User: The target is a DNA binding protein from unclassified Microviridae, possibly just one domain of it.

Target sequence: MRTNIFSVYDSKALCYGVPFFMATVGAAVRAFQDVANDVNSVINRHPMDFVLYKIGEFDDEKGIVESLQPFISLGHGGDFVKPVSGVLKMTEGVK

Starting nanobody, numbered sequentially: DVQLQESGGGLVQAGGSLRLSCAASGSISSFSYLGWWRQAPGKEREFVARILRGTDIKLADSVKGRFTISIDSAENTLALQMNRLKPEDTAVYYCFADRSRSYWGQGTQVTVSS

A model of the two together, with the target as the first chain:
């Protein structure tokens, strides 16, 4: 069985975050989208600075980490932050 | 295992069009990531276009306005429509799909003559 390996690249710090494992790309994207829409997260505050990558796979039968070449970009934080322009007009004095 | 097979490559004059197709041995819509990458001689493989979770489309800046990526559910294929082709688009084009693991096609050659 293979497990997928992801990291969030910080384009201002020029570094990849601590890698994490998810069963699927869809699961990783969903988690990243949730964080990007969390107003308390750094990704929400600087959405264009962070990129989600799939960087590898782990083979649990062989105990081998295999790096992808190239890394597969799954999107910036800004790709997933929901636009609020219409809601912003409605909520300018309320939120 | 999923097998990916590209088709539609060939030789075309600058300004022309080609349509690439990628067939999968399973349902194409089951993949969370479907995309096209390309590699010119002596260069690293580069991103062209992808569809994330069936609806979220991104294209490389160098191909925006000229290329369109789509899923053809009836044919069970991923397609890349390439218009206004330029010599710098000459490359081997690879289909890439990811569900629980990543799969690459063997590639199809696109050659754009000036």
């Amino acid at each position: 069985m293979r497990t997928n390996i992801f990291s969030v690249y910080d384009s201002k710090a020029l570094c990849y975050g601590v890698p994490f494992f998810m069963a699927t790309v869809g699961a990783a994207v969903r988690a990243f989208q949730d964080v990007a829409n969390d107003v308390n997260s750094v990704i929400n505050r600087h959405p264009m600075d962070f990129v989600l990558y799939k960087i590898g796979e782990f083979d649990d039968e062989k105990g081998i980490v295999e790096s992808l070449q190239p890394f597969i970009s799954l999107g910036h934080g800004g790709d997933f932050v929901k636009p609020v322009s219409g809601v912003l007009k409605m909520t300018e004095g309320v939120k | 295992d999923v097998q990916l097979q590209e088709s539609g490559g060939g030789l075309v004059q600058a300004g022309g069009s080609l349509r690439l197709s990628c067939a999968a041995s399973g349902s194409i819509s089951s993949f969370s990531y479907l995309g096209w990458w390309r590699q010119a001689p002596g260069k690293e493989r580069e991103f062209v276009a992808r569809i994330l979770r069936g609806t979220d489309i991104k294209l490389a800046d160098s191909v925006k306005g000229r290329f369109t990526i789509s899923i053809d559910s009836a044919e069970n294929t991923l397609a890349l429509q390439m218009n206004r082709l330029k010599p710098e688009d000459t490359a081997v084009y690879y289909c890439f799909a990811d569900r629980s693991r990543s799969y690459w096609g063997q590639g199809t050659q696109v050659t754009v003559s000036s």

Model: All the structures and binding effects discussed here are computed predictions, not measurements.

User: In the binder's CDR3, R101 rests against the target's R2, putting two positive charges together. What does R101W do?

Model: It underperforms the starting design in silico, and no reliable pose emerges. Removing the charge clash is not enough; a bulky ring may fit this spot less well than a flexible arginine.

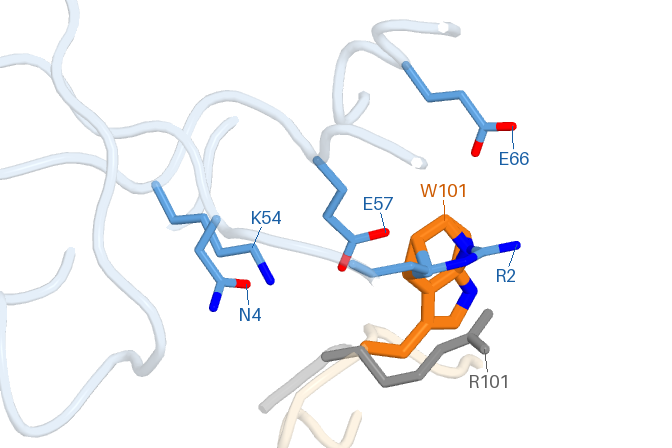
R101W near target R2, N4, K54 and E57, with the old side chain gray, the new one orange and target residues blue. In every panel, a dashed line is a polar contact in that particular model; a bond that most other predictions lack is treated as absent in the text.

User: L52 in CDR2 touches the target's V29 and F80. How does L52I fare?

Model: Predicted binding is reduced, and the binder's placement becomes uncertain. Isoleucine is just as hydrophobic but branches nearer the backbone, so shape probably matters here.

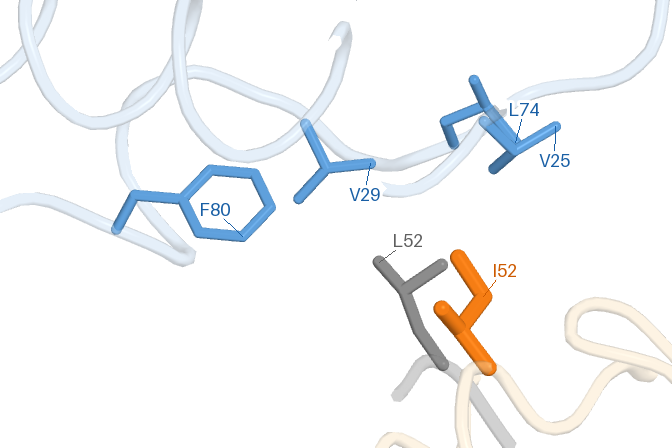
L52I with target V25, V29, L74 and F80.

User: What about S100L with R101Y? In CDR3, S100 makes a backbone hydrogen bond with target N4, and R101 lies against R2.

Model: The pair scores below the starting design, with no dependable pose. Two bulky side chains may crowd the loop, though their effects cannot be separated.

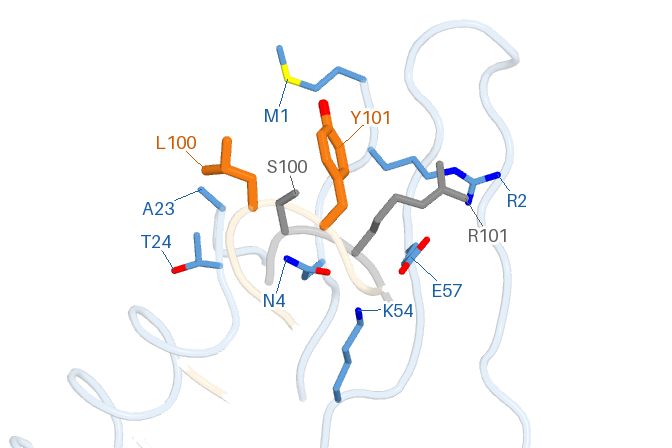
S100L and R101Y with target R2, N4, A23 and T24.

User: Suppose the leucine against target V29 and F80 becomes serine, L52S?

Model: The modelled interaction gets weaker, and its geometry is unresolved. A small polar side chain would likely leave that hydrophobic patch uncovered.

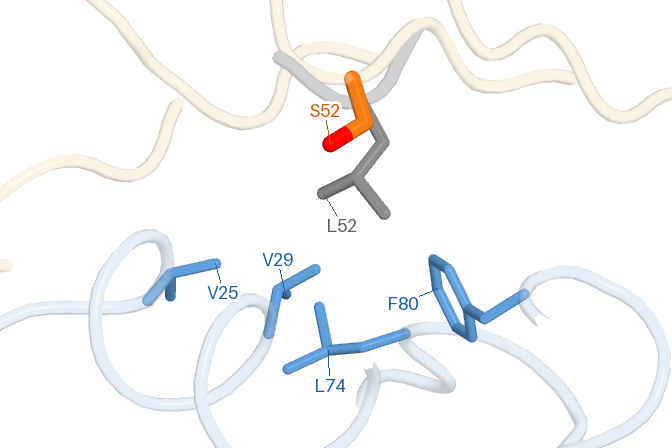
L52S laid onto the earlier design's pose, with target V25, V29, L74 and F80.

User: Y33 in CDR1 contacts the target's I72 and L74. What happens with Y33E?

Model: This variant is expected to be a weaker binder, and it finds no convincing pose. Those two strand residues are hydrophobic and presumably suit an aromatic ring better than a charge.

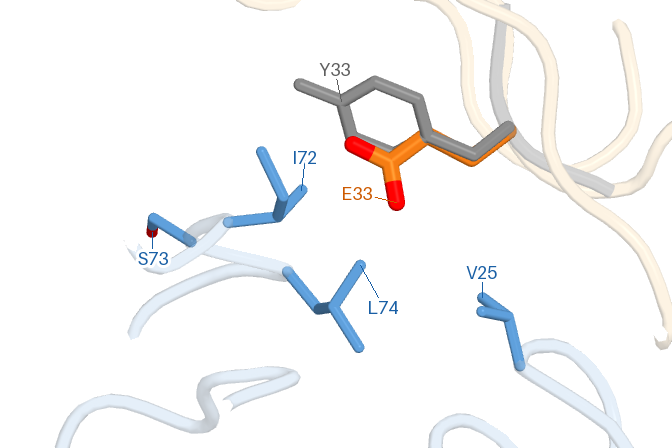
Y33E laid onto the earlier design's pose, with target V25, I72, S73 and L74.

User: And S100W alone, at the serine that hydrogen bonds with target N4?

Model: It scores below the starting design, and its position on the target is unclear. A backbone bond needs no particular side chain, but tryptophan may be too large to let the loop get close.

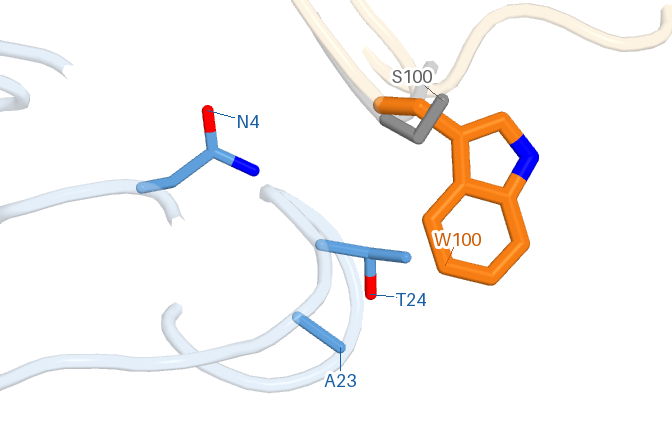
S100W with target N4, A23 and T24.

User: D98 in CDR3 touches target V25 and forms a salt bridge with K54, while sitting near the like-charged E57. What does D98N give?

Model: Predicted binding is reduced, with no trustworthy pose. Asparagine keeps the size and drops the charge, suggesting that attraction to K54 outweighs repulsion from E57.

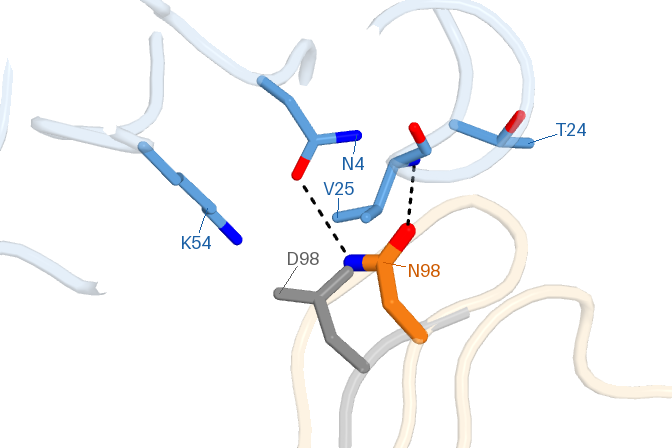
D98N with target N4, T24, V25 and K54.

User: S32 in CDR1 sits against the target's V25. How about S32G?

Model: It underperforms in silico, and the complex is poorly defined. Glycine offers V25 no side chain and may also loosen the loop.

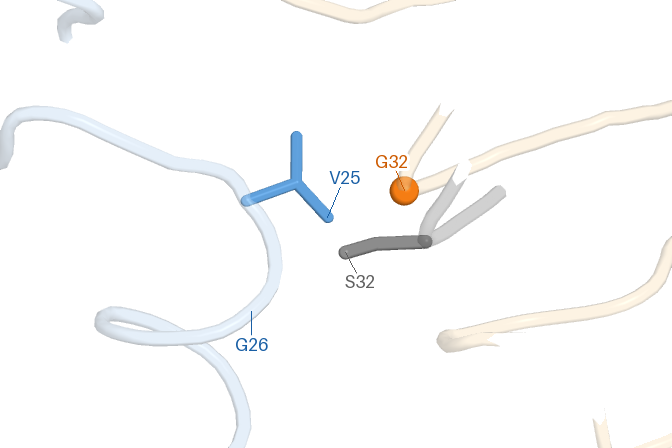
S32G with target V25 and G26.

User: K58 in CDR2 forms a salt bridge with target D79. What is the effect of K58Y?

Model: The modelled interaction gets weaker, and no clear pose results. Tyrosine cannot supply the positive charge that this helix aspartate appears to favor.

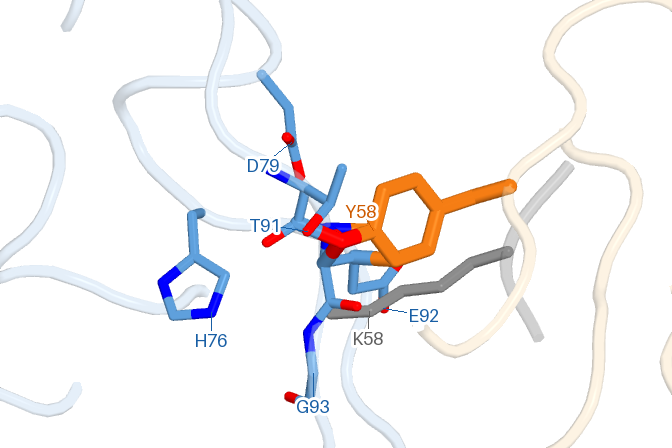
K58Y with target H76 and D79.

User: What if D98, beside target V25 and paired with K54, takes the substitution D98Y?

Model: The variant scores below the starting design and lacks a reliable pose. Both tyrosine and asparagine give up the salt bridge, which is plausibly their shared problem.

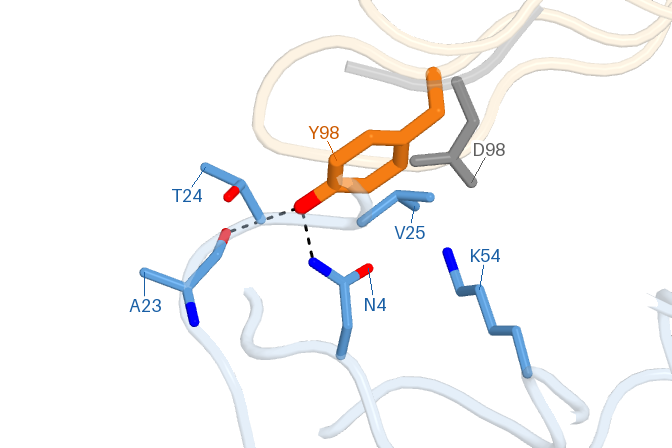
D98Y with target N4, T24, V25 and K54.

User: How does L52D do, replacing the leucine that meets target V29 and F80?

Model: A weaker binder is expected, again with uncertain placement. Burying a charge there is probably costly. Together with the isoleucine and serine results, this suggests a need for both leucine's hydrophobicity and its shape.

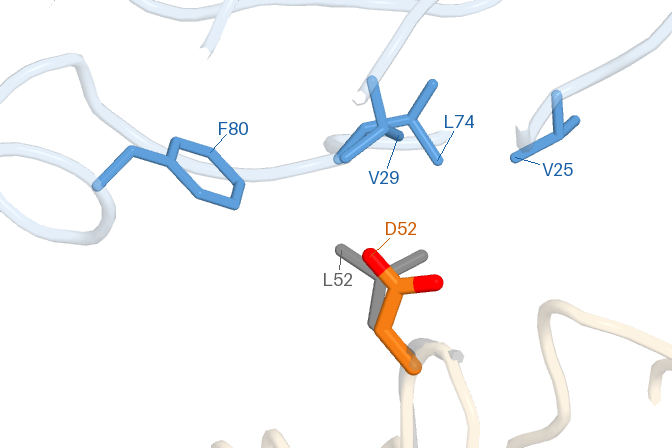
L52D laid onto the earlier design's pose, with target V25, V29, L74 and F80.

User: Consider R53L, S100T and S102A together. R53 in CDR2 touches target V29 and hydrogen bonds to Q33. S100 has its backbone bond with N4, and S102 in CDR3 makes a backbone and a side-chain hydrogen bond with E57.

Model: This variant outperforms the starting design in silico and becomes the running best. L53 keeps the V29 contact but loses the Q33 bond, T100 keeps the N4 bond, and A102 retains only the backbone bond with E57. Elsewhere, binder S32 gains a hydrogen bond to the backbone of target G26, and binder R99 now touches T24. Leucine may suit the hydrophobic V29, and the loops may settle more closely, but no single substitution can be credited.

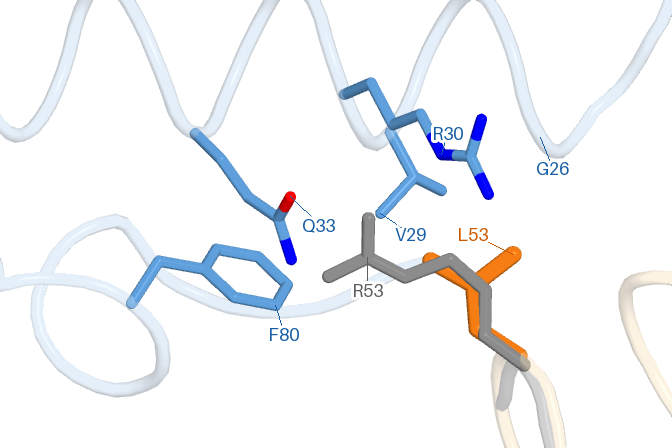
R53L with target G26, V29, R30, Q33 and F80.

User: On that running best, what about S29D with T100S? The binder's S29 in CDR1 has no steady target contact, and T100 has the backbone bond with N4.

Model: Predicted binding is greatly improved, and both substitutions pass into the new running best. D29 makes no steady contact either, and the restored S100 keeps the N4 bond, so the contacts do not explain the gain. Either substitution, or both, could be responsible.

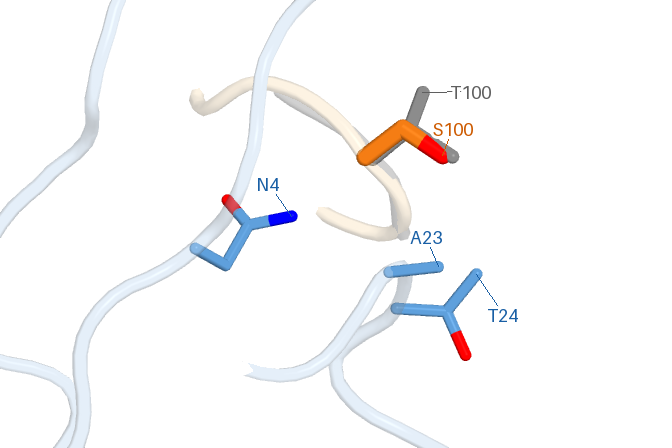
T100S with target N4, A23 and T24.

User: S32 now touches target V25 and hydrogen bonds to the backbone of G26. What does S32D do?

Model: The modelled interaction gets stronger, making this variant the running best. D32 keeps both contacts and also nestles against G26. Target V25 and G26 lie at the start of a helix, where exposed backbone NH groups often welcome a carboxylate. That would fit aspartate doing better than serine, and glycine doing worse.

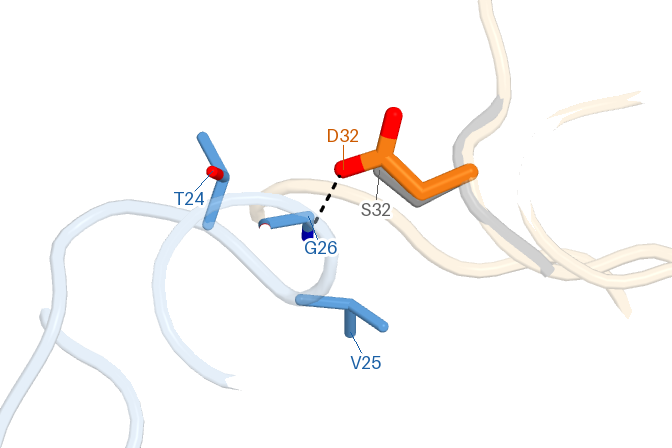
S32D with target T24, V25 and G26.

User: What about Y33K with R101F? Y33 lies against target I72 and L74, and R101 against R2.

Model: The variant scores far below the running best. The binder adopts a different pose, in which K33 hydrogen bonds to the backbone of target Y16 and touches V18, while F101 meets V8, F20, A31, F32 and V35. Lysine probably suits the original hydrophobic strand poorly, and phenylalanine may favor another patch, but their shares of the loss are unknown.

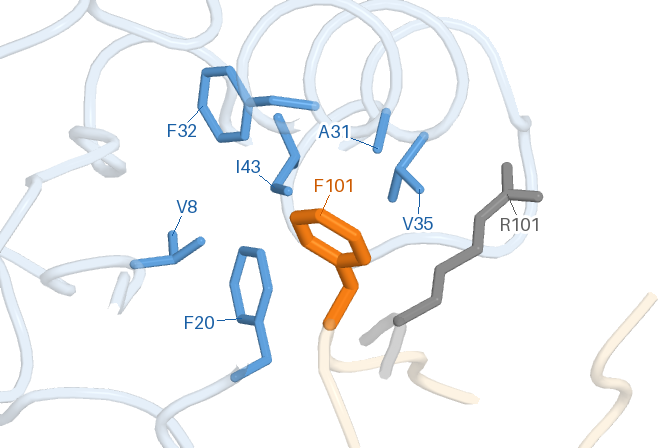
R101F with target V8, F20, A31, F32 and V35, with the old binder laid onto the variant's pose.

User: T55 in CDR2 makes no steady contact with the target. How does T55K fare?

Model: Predicted binding is essentially unchanged, so the running best stays as it is. K55 forms no steady contact either, which probably explains the lack of effect.

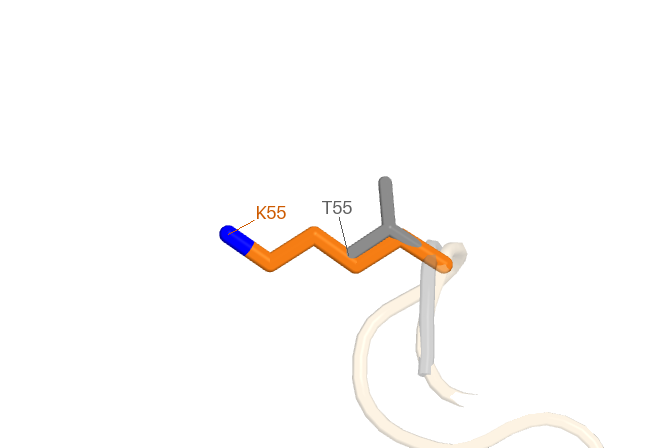
T55K, with no target residue close enough to be drawn.

User: Which design is best overall?

Model: It is the one carrying S29D, S32D, R53L and S102A, with position 100 back to serine. It is expected to be a far stronger binder than the starting design, and its modelled interface is confident.

Final sequence: DVQLQESGGGLVQAGGSLRLSCAASGSIDSFDYLGWWRQAPGKEREFVARILLGTDIKLADSVKGRFTISIDSAENTLALQMNRLKPEDTAVYYCFADRSRAYWGQGTQVTVSS

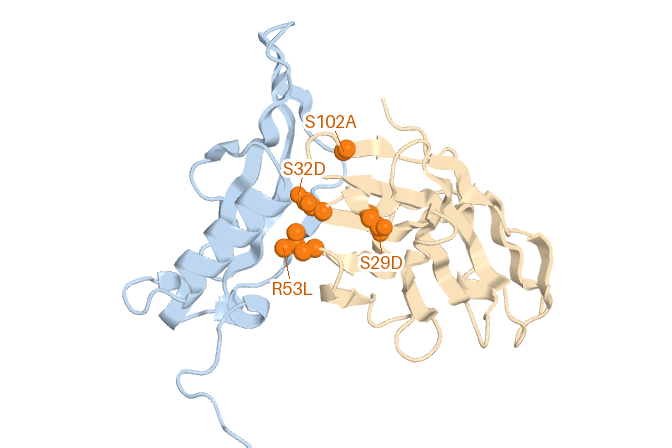
The whole final complex, with the target pale blue, the binder pale orange and side chains that differ from the start as orange spheres.

User: What does this target want from a binder?

Model: The predictions favor hydrophobic cover for the target's V29, P70, I72 and L74. In the final model, binder Y33 meets I72 and L74, L52 meets V29 and L74 (in place of F80), and L53 adds to the V29 contact. Binder W37, F96 and W104 cover P70 and I72, though these positions are untested.

Around that patch, the predictions favor specific polar partners: binder D98 for target K54, K58 for D79, and D32 for the backbone of G26. CDR3 adds backbone hydrogen bonds from R99 to target V25, S100 to N4 and A102 to E57, and a small side chain seems to suit position 100. Binder D29, L53 and A102 belong to improved variants, but their individual value is unresolved.

The predictions argue against putting a charge at binder position 33, replacing L52 even with isoleucine, stripping position 32 to glycine, breaking either salt bridge, or adding bulk at 100. Every variant with an aromatic residue at 101 also scores lower, so a nearby like charge is not by itself a reason to replace a residue.